# Designing a minibinder for a Clostridium DUF3785 domain-containing protein

The target is a DUF3785 domain-containing protein from Clostridium.

Target sequence: MIYKFKFEDKEYTLEEENLEYFANDENEELQEFDTEKVLELLSNSNEAEFQNAYYESCCSNCRAGKEEKKKVFDFLEFYFYAYGKNNKFITSSIDNQYDKKSFTRLNREGIVDKSYLVTVIVCKNCGMYSIEVEEFEL

Starting binder sequence: NYGAPLSKDEFEYIAEQLTLRYARIVRRGLSPTYIADLEALLRDVEGYMANALRQRQRAAVARFRRLRDETRAALERARQ

Predicted starting complex, target first:
């Protein structure tokens, strides 16, 4: 699976080959939810909009800004919710199948029982990216 | 009154979208637009809270009140 997007006239390609890490929640790991699923969700959504993010550590791959002795390093981020039941992925806030249904409604209907915040982090210079998943109470 | 009231389900969805927006902002604490983004969020949260009050949607009011208070606290810390 490949996902492409543009930010400020630069095209970024997210694929297996330029993934740095996928970090699932240590205690409440979301199963059936991996990089391929995230790229699929992004590709099928028209709501993904990456924004500038600023970190205190440089990109581990290209180290852009390190030689210039910068203290703040440029990344892009996108956040969305993933919803699970019995620690398995069910749907997400960007899944068009569940258009505009809240976690609260889906939980009341017994479809999901846990929500997670998913963060997609992209190096603005080289495009190496990471995915973080953590339980997030709604 | 702005017209037709929002349903309970619609307020639930909106509250969760505004919560996501809050999370995006606070995780980008080094952003040069951090305070402006929190101020814009606070205006929207207060607007929806007022709408929920007019619709007598007590659960929605409580959710927006919590988010309003968190956003105000974040703004207070950022302005110090």
């Amino acid at each position: 699976m490949i996902y492409k997007f543009k930010f400020e006239d630069k095209e970024y390609t997210l694929e297996e080959e330029n993934l740095e890490y996928f970090a699932n929640d240590e205690n409440e790991e979301l199963q059936e939810f991996d990089t391929e699923k995230v790229l699929e969700l992004l590709s099928n959504s028209n709501e993904a909009e990456f924004q500038n993010a600023y970190y205190e550590s440089c990109c581990s791959n290209c180290r852009a800004g390190k030689e210039e002795k910068k203290k703040v390093f440029d990344f892009l981020e996108f956040y969305f919710y993933a919803y699970g039941k019995n620690n398995k992925f069910i749907t997400s806030s960007i899944d068009n199948q569940y258009d505009k249904k809240s976690f609260t409604r889906l939980n009341r209907e017994g479809i999901v029982d846990k929500s997670y915040l998913v963060t997609v982090i992209v190096c603005k210079n080289c495009g190496m990216y990471s995915i973080e998943v953590e339980e997030f109470e709604l | 009154n702005y017209g037709a009231p929002l349903s309970k389900d619609e307020f639930e969805y909106i509250a969760e979208q505004l919560t996501l927006r809050y999370a995006r902002i606070v995780r980008r604490g080094l952003s040069p637009t951090y305070i402006a983004d929190l101020e814009a969020l606070l205006r929207d949260v207060e607007g929806y809270m007022a709408n929920a009050l007019r619709q007598r949607q007590r659960a929605a009011v409580a959710r927006f009140r919590r988010l309003r208070d968190e956003t105000r606290a974040a703004l207070e810390r950022a302005r110090q």

Every structure and binding outcome here is a computed prediction, not a measurement.

Round 1. The starting design is the first reference, and the change is R63->F. On the binder's third helix, R63 hydrogen bonds to target T104. Swap in phenylalanine and predicted binding ends up weaker. F63 finds no lasting partner, while binder Y13 loses touch with target S102 and binder L20 with target F80. The cause could be the missing bond or the arrival of a bulky ring.

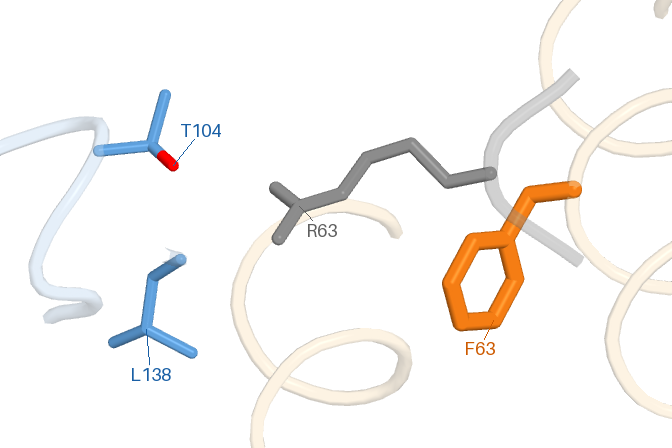
R63->F beside target T104 and L138, with the old side chain in gray, the new one in orange and target residues in blue. Dashes in these pictures mark polar contacts in a single prediction; the text counts only contacts that most of the models share.

Round 2. E12->K reverses a charge on the binder's first helix, where E12 rests against target T104 and forms a salt bridge with target R108. The predicted effect on binding, judged against the reference, is a large reduction. K12 still reaches T104 but puts a positive charge beside R108, and binder R28 loses its hydrogen bond to target Q51. Trading attraction for repulsion is the likely problem.

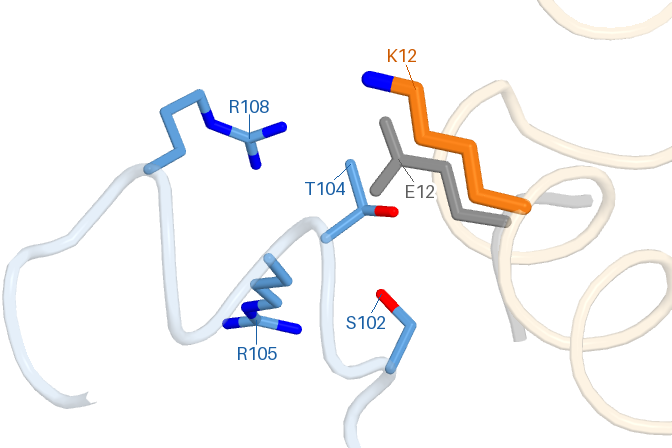
E12->K with target S102, T104, R105 and R108.

Round 3. Y13->E replaces a first-helix ring that lies against target K100 and S102. With this change, affinity is expected to fall sharply. The binder can no longer be placed reliably on the target, so there are no new contacts to interpret. One possibility is that this spot tolerates a negative charge poorly, with binder D9, E12 and E16 already nearby.

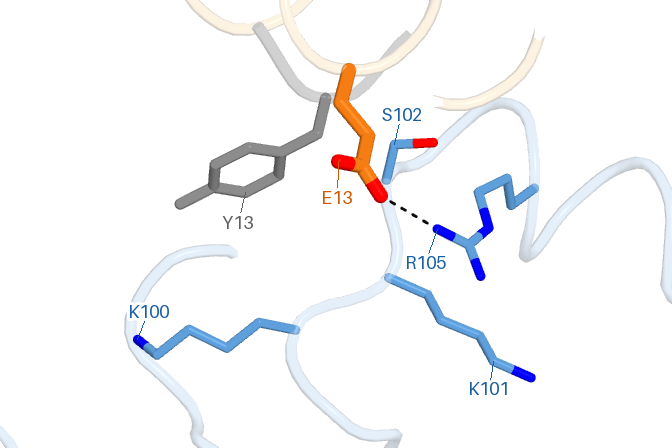
Y13->E with target K100, K101, S102 and R105.

Round 4. L20->V shortens a first-helix residue that nestles against target Y79, F80 and Y81 and makes a backbone hydrogen bond to Y81. The variant is predicted to bind far less strongly. V20 touches target Y79, Y81, L117 and F136, but the F80 contact and the hydrogen bond are gone, and binder R27, R28 and L30 also shed contacts. The shorter side chain may make the helix sit differently.

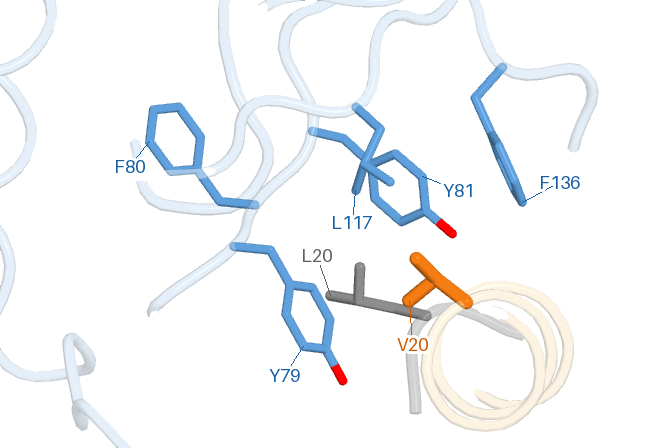
L20->V among target Y79, F80, Y81, L117 and F136.

Round 5. E16->Q removes a charge from the middle of the first helix. E16 hydrogen bonds to the target backbone at F103 and T104 and to the T104 side chain. It also touches target S102, F103 and L138, while its own backbone bonds to target Y81. Against the target, the glutamine form is predicted to perform far worse than the reference. No dependable bound arrangement emerges. Since the two side chains are similar in size, the site probably needs a carboxylate, a strong acceptor for backbone NH groups.

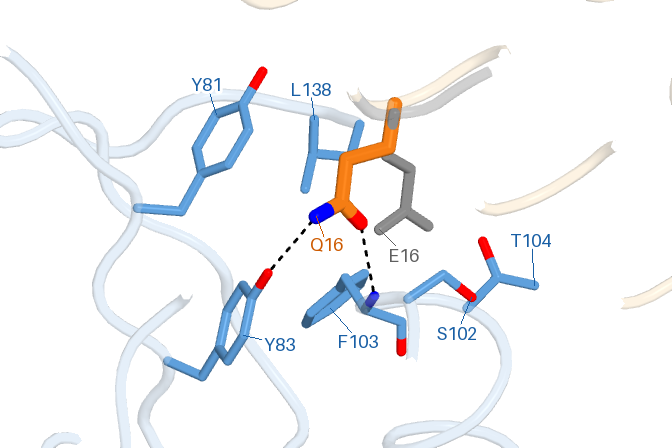
E16->Q with target Y81, S102, F103, T104 and L138.

Round 6. Y13->F takes the hydroxyl off the ring beside target K100 and S102. Swap in phenylalanine and the design is predicted to bind much like the reference, which stays in place. F13 keeps the same partners, suggesting that the hydroxyl adds little. Farther away, binder R28 trades target Q51 and N52 for Y55 and E77 with no evident net benefit.

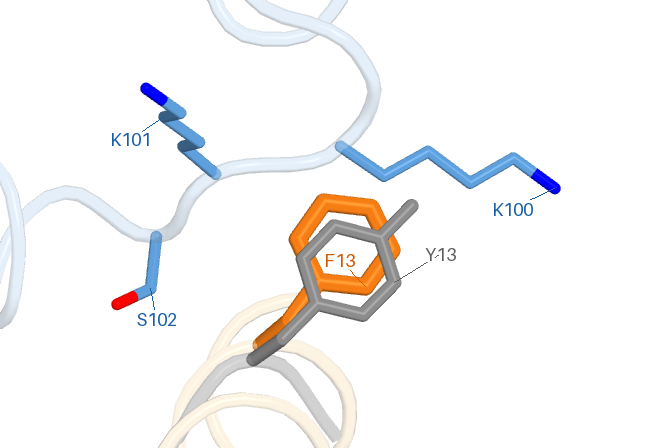
Y13->F with target K100, K101 and S102.

Round 7. R63->S puts a small polar residue in place of the arginine that bonds to target T104. The computed effect on binding is neutral, and the reference keeps arginine. S63 makes no stable contact with the target, so that bond looks dispensable. The loss in round 1 therefore probably has more to do with phenylalanine itself.

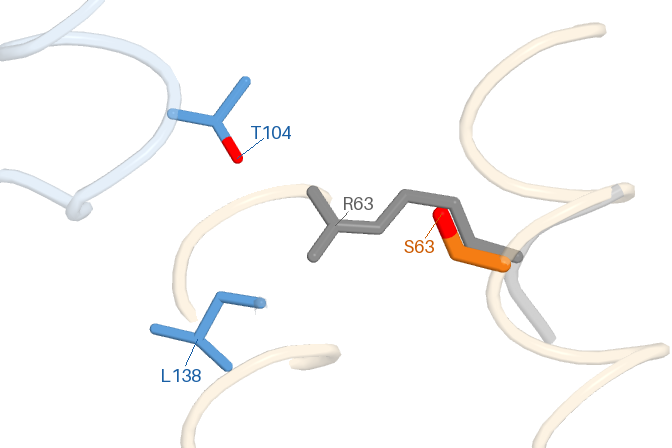
R63->S with target T104 and L138.

Round 8. A23->V enlarges a first-helix residue whose only partner is target F136. With valine here, predicted affinity increases, and this design becomes the reference. V23 reaches target Y79 and L117 as well as F136, probably filling hydrophobic space that alanine leaves empty. The loop after the helix also adjusts, with binder R28 gaining a backbone-to-backbone hydrogen bond with target Y54 and losing its bond to target N52.

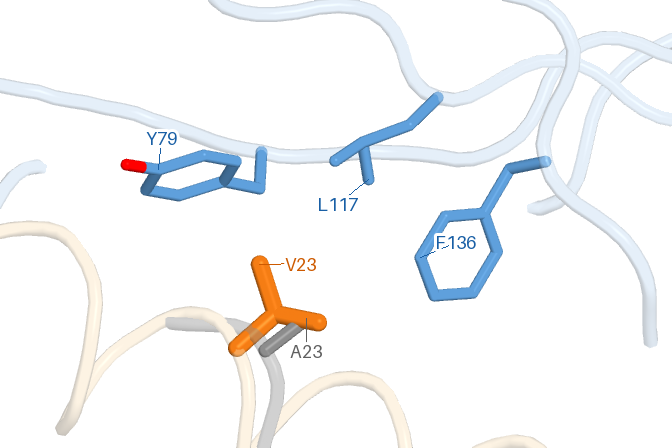
A23->V with target Y79, L117 and F136.

Round 9. P32->I alters that binder loop where proline leans on target Y54. The variant is expected to bind less strongly, so proline stays. I32 has no consistent hold on the target, and contacts gained by binder L20 and R28 do not make up the difference. Proline's rigid ring may both fit the tyrosine and help shape the loop.

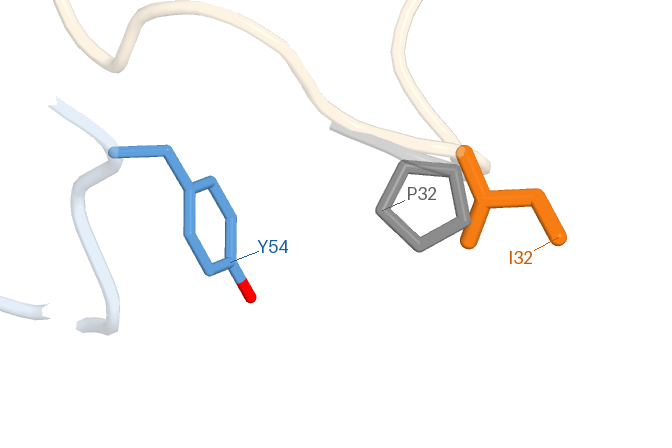
P32->I beside target Y54.

Round 10. Y13->R brings a positive charge to the binder position that touches target K100 and S102. In the prediction, the arginine form performs on a par with the reference and is not kept. R13 retains contact with S102 but not K100. An aromatic ring is apparently optional, which fits the idea that glutamate's charge is the trouble in round 3.

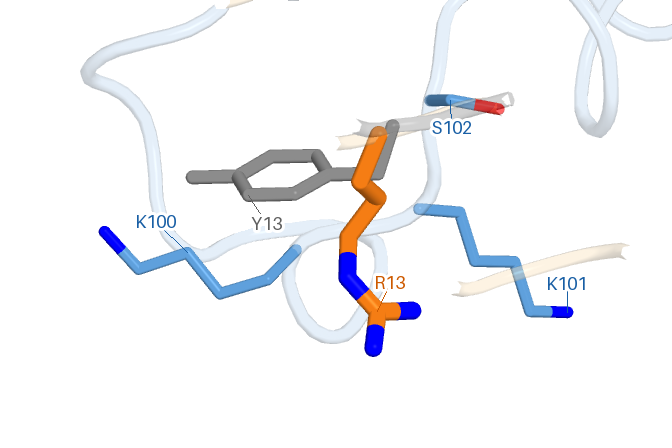
Y13->R with target K100, K101 and S102.

Round 11. T19->I replaces a small polar residue on the first helix that sits against target F136. Swap in isoleucine and the design ends up a stronger predicted binder, becoming the reference with V23 already in place. I19 touches both F136 and target L138. A fully nonpolar side chain probably suits these greasy neighbors better than threonine's hydroxyl does.

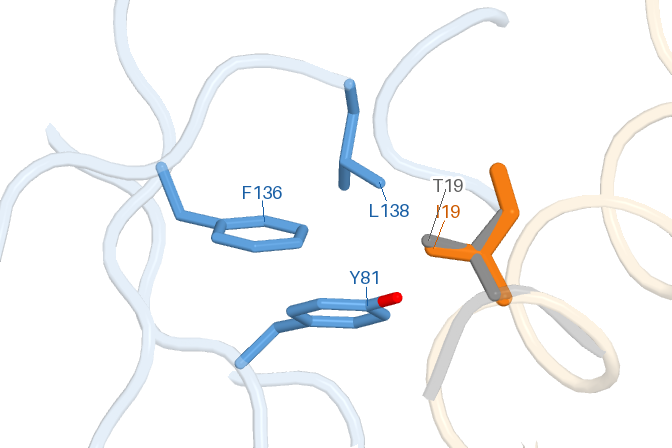
T19->I with target Y81, F136 and L138.

Round 12. R28->N shortens a binder loop residue that hydrogen bonds to target Q51, touches target A53 and pairs backbones with target Y54. The modelled effect on binding is an improvement, so N28 joins I19 and V23 in the reference. N28 stays against A53 and bonds to the target backbone at N52 and Y54. Binder R24 now bonds to Q51 through its side chain instead of its backbone, and binder L30 gains contact with target Y54 and Y55. The compact amide may let the loop settle closer.

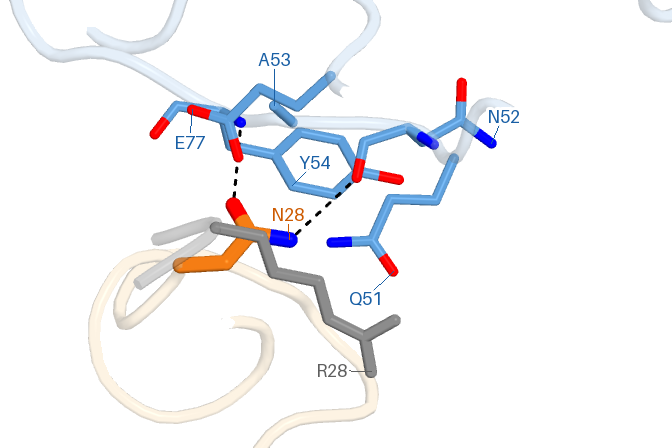
R28->N with target Q51, N52, A53, Y54 and E77.

Round 13. D9->E lengthens an acid early in the first helix that lies against target R105 and forms salt bridges with it and target R108. With glutamate here, affinity is expected to stay about the same, and the reference is unchanged. E9 still touches R105 but loses the salt bridges. They may be worth little, as is common for charge pairs exposed to water.

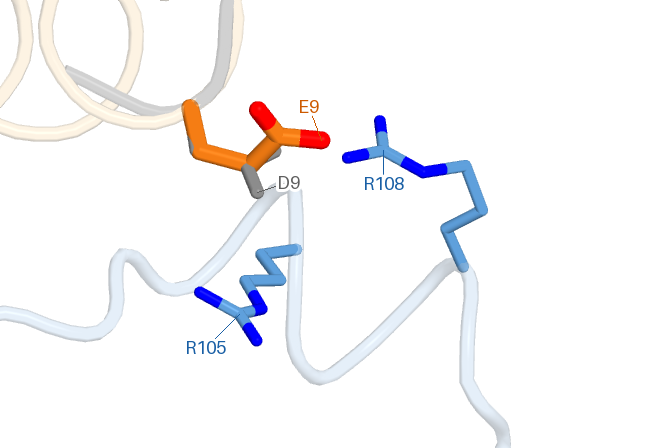
D9->E with target R105 and R108.

Round 14. I19->V trims a carbon from the side chain touching target F136 and L138. The variant is predicted to bind about as strongly, and isoleucine stays. V19 keeps F136 but no longer reaches L138. This suggests that the gain in round 11 owes more to nonpolar character beside F136 than to extra reach.

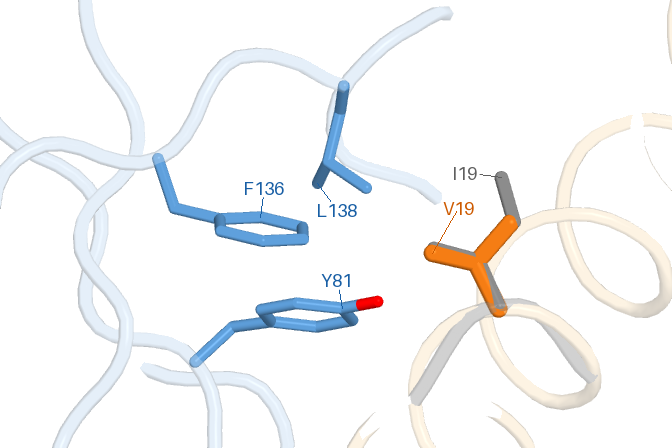
I19->V with target Y81, F136 and L138.

Round 15. E16->D shortens the binder acid that hydrogen bonds to target F103 and T104. Against the target, the aspartate form is computed to perform on a par with the reference, which keeps glutamate. D16 retains the bonds to target Y81 and the F103 backbone but gives up those to T104, while binder E12 gains one to target S102. Alongside round 5, this suggests that charge matters more here than length.

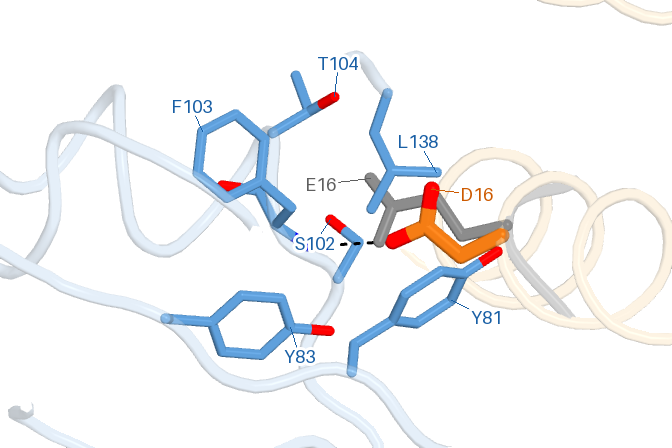
E16->D with target Y81, S102, F103, T104 and L138.

Round 16. L20->I moves the branch point of a residue that now touches target Y79 and Y81, with a backbone hydrogen bond to the latter. Swap in isoleucine and predicted binding ends up much like that of the reference, so leucine remains. I20 preserves those interactions and adds target F80 and L117. Isoleucine branches near the backbone just as valine does, so size is the likelier issue in round 4, although the surrounding design has since changed.

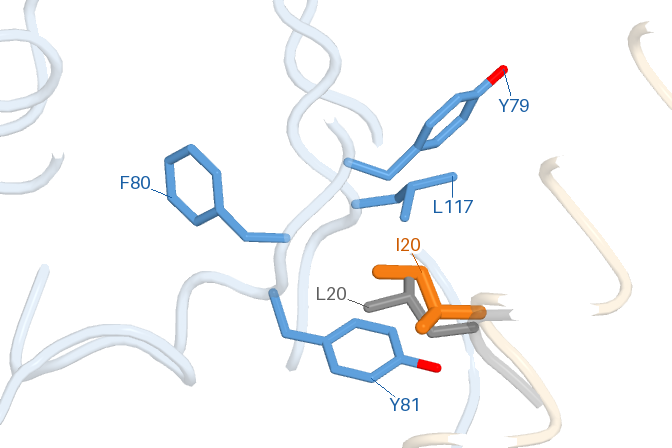
L20->I with target Y79, F80, Y81 and L117.

Round 17. Y13->F returns on the updated reference, where tyrosine still lies against target K100 and S102. The predicted effect on binding is neutral, and tyrosine is retained. F13 touches the same residues, again suggesting that the hydroxyl is unnecessary.

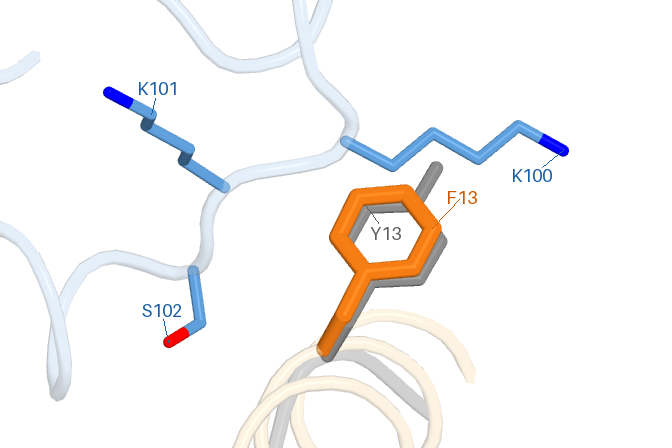
Y13->F beside target K100, K101 and S102.

The best design is the one from round 12, carrying T19->I + A23->V + R28->N. It is predicted to bind far better than the starting design, and its interface is modelled with confidence.

Final binder sequence: NYGAPLSKDEFEYIAEQLILRYVRIVRNGLSPTYIADLEALLRDVEGYMANALRQRQRAAVARFRRLRDETRAALERARQ

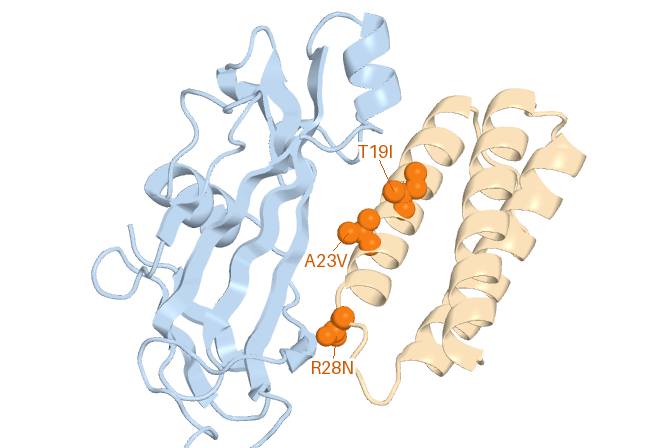
The whole final complex, with the target in pale blue, the binder in pale orange and side chains that differ from the start as orange spheres.

So what does this target want? The predictions favor a binder helix with a nonpolar patch facing target Y79, Y81, F136 and L138. That means isoleucine or valine at binder position 19, leucine or isoleucine at 20, and valine rather than alanine at 23.

Beside that patch, they favor acids: glutamate or aspartate at binder position 16 to meet the target backbone at F103, and glutamate at 12 opposite target R108. In the binder loop, they favor asparagine at 28 to bond with the target backbone and proline at 32 against target Y54. Other binder positions are more forgiving, with 9 accepting either acid, 13 accepting tyrosine, phenylalanine or arginine, and 63 accepting arginine or serine.

The binder changes to avoid most are lysine at 12, glutamate at 13, glutamine at 16 and valine at 20, each of which sharply lowers predicted binding. Isoleucine at 32 and phenylalanine at 63 carry smaller but clear predicted costs.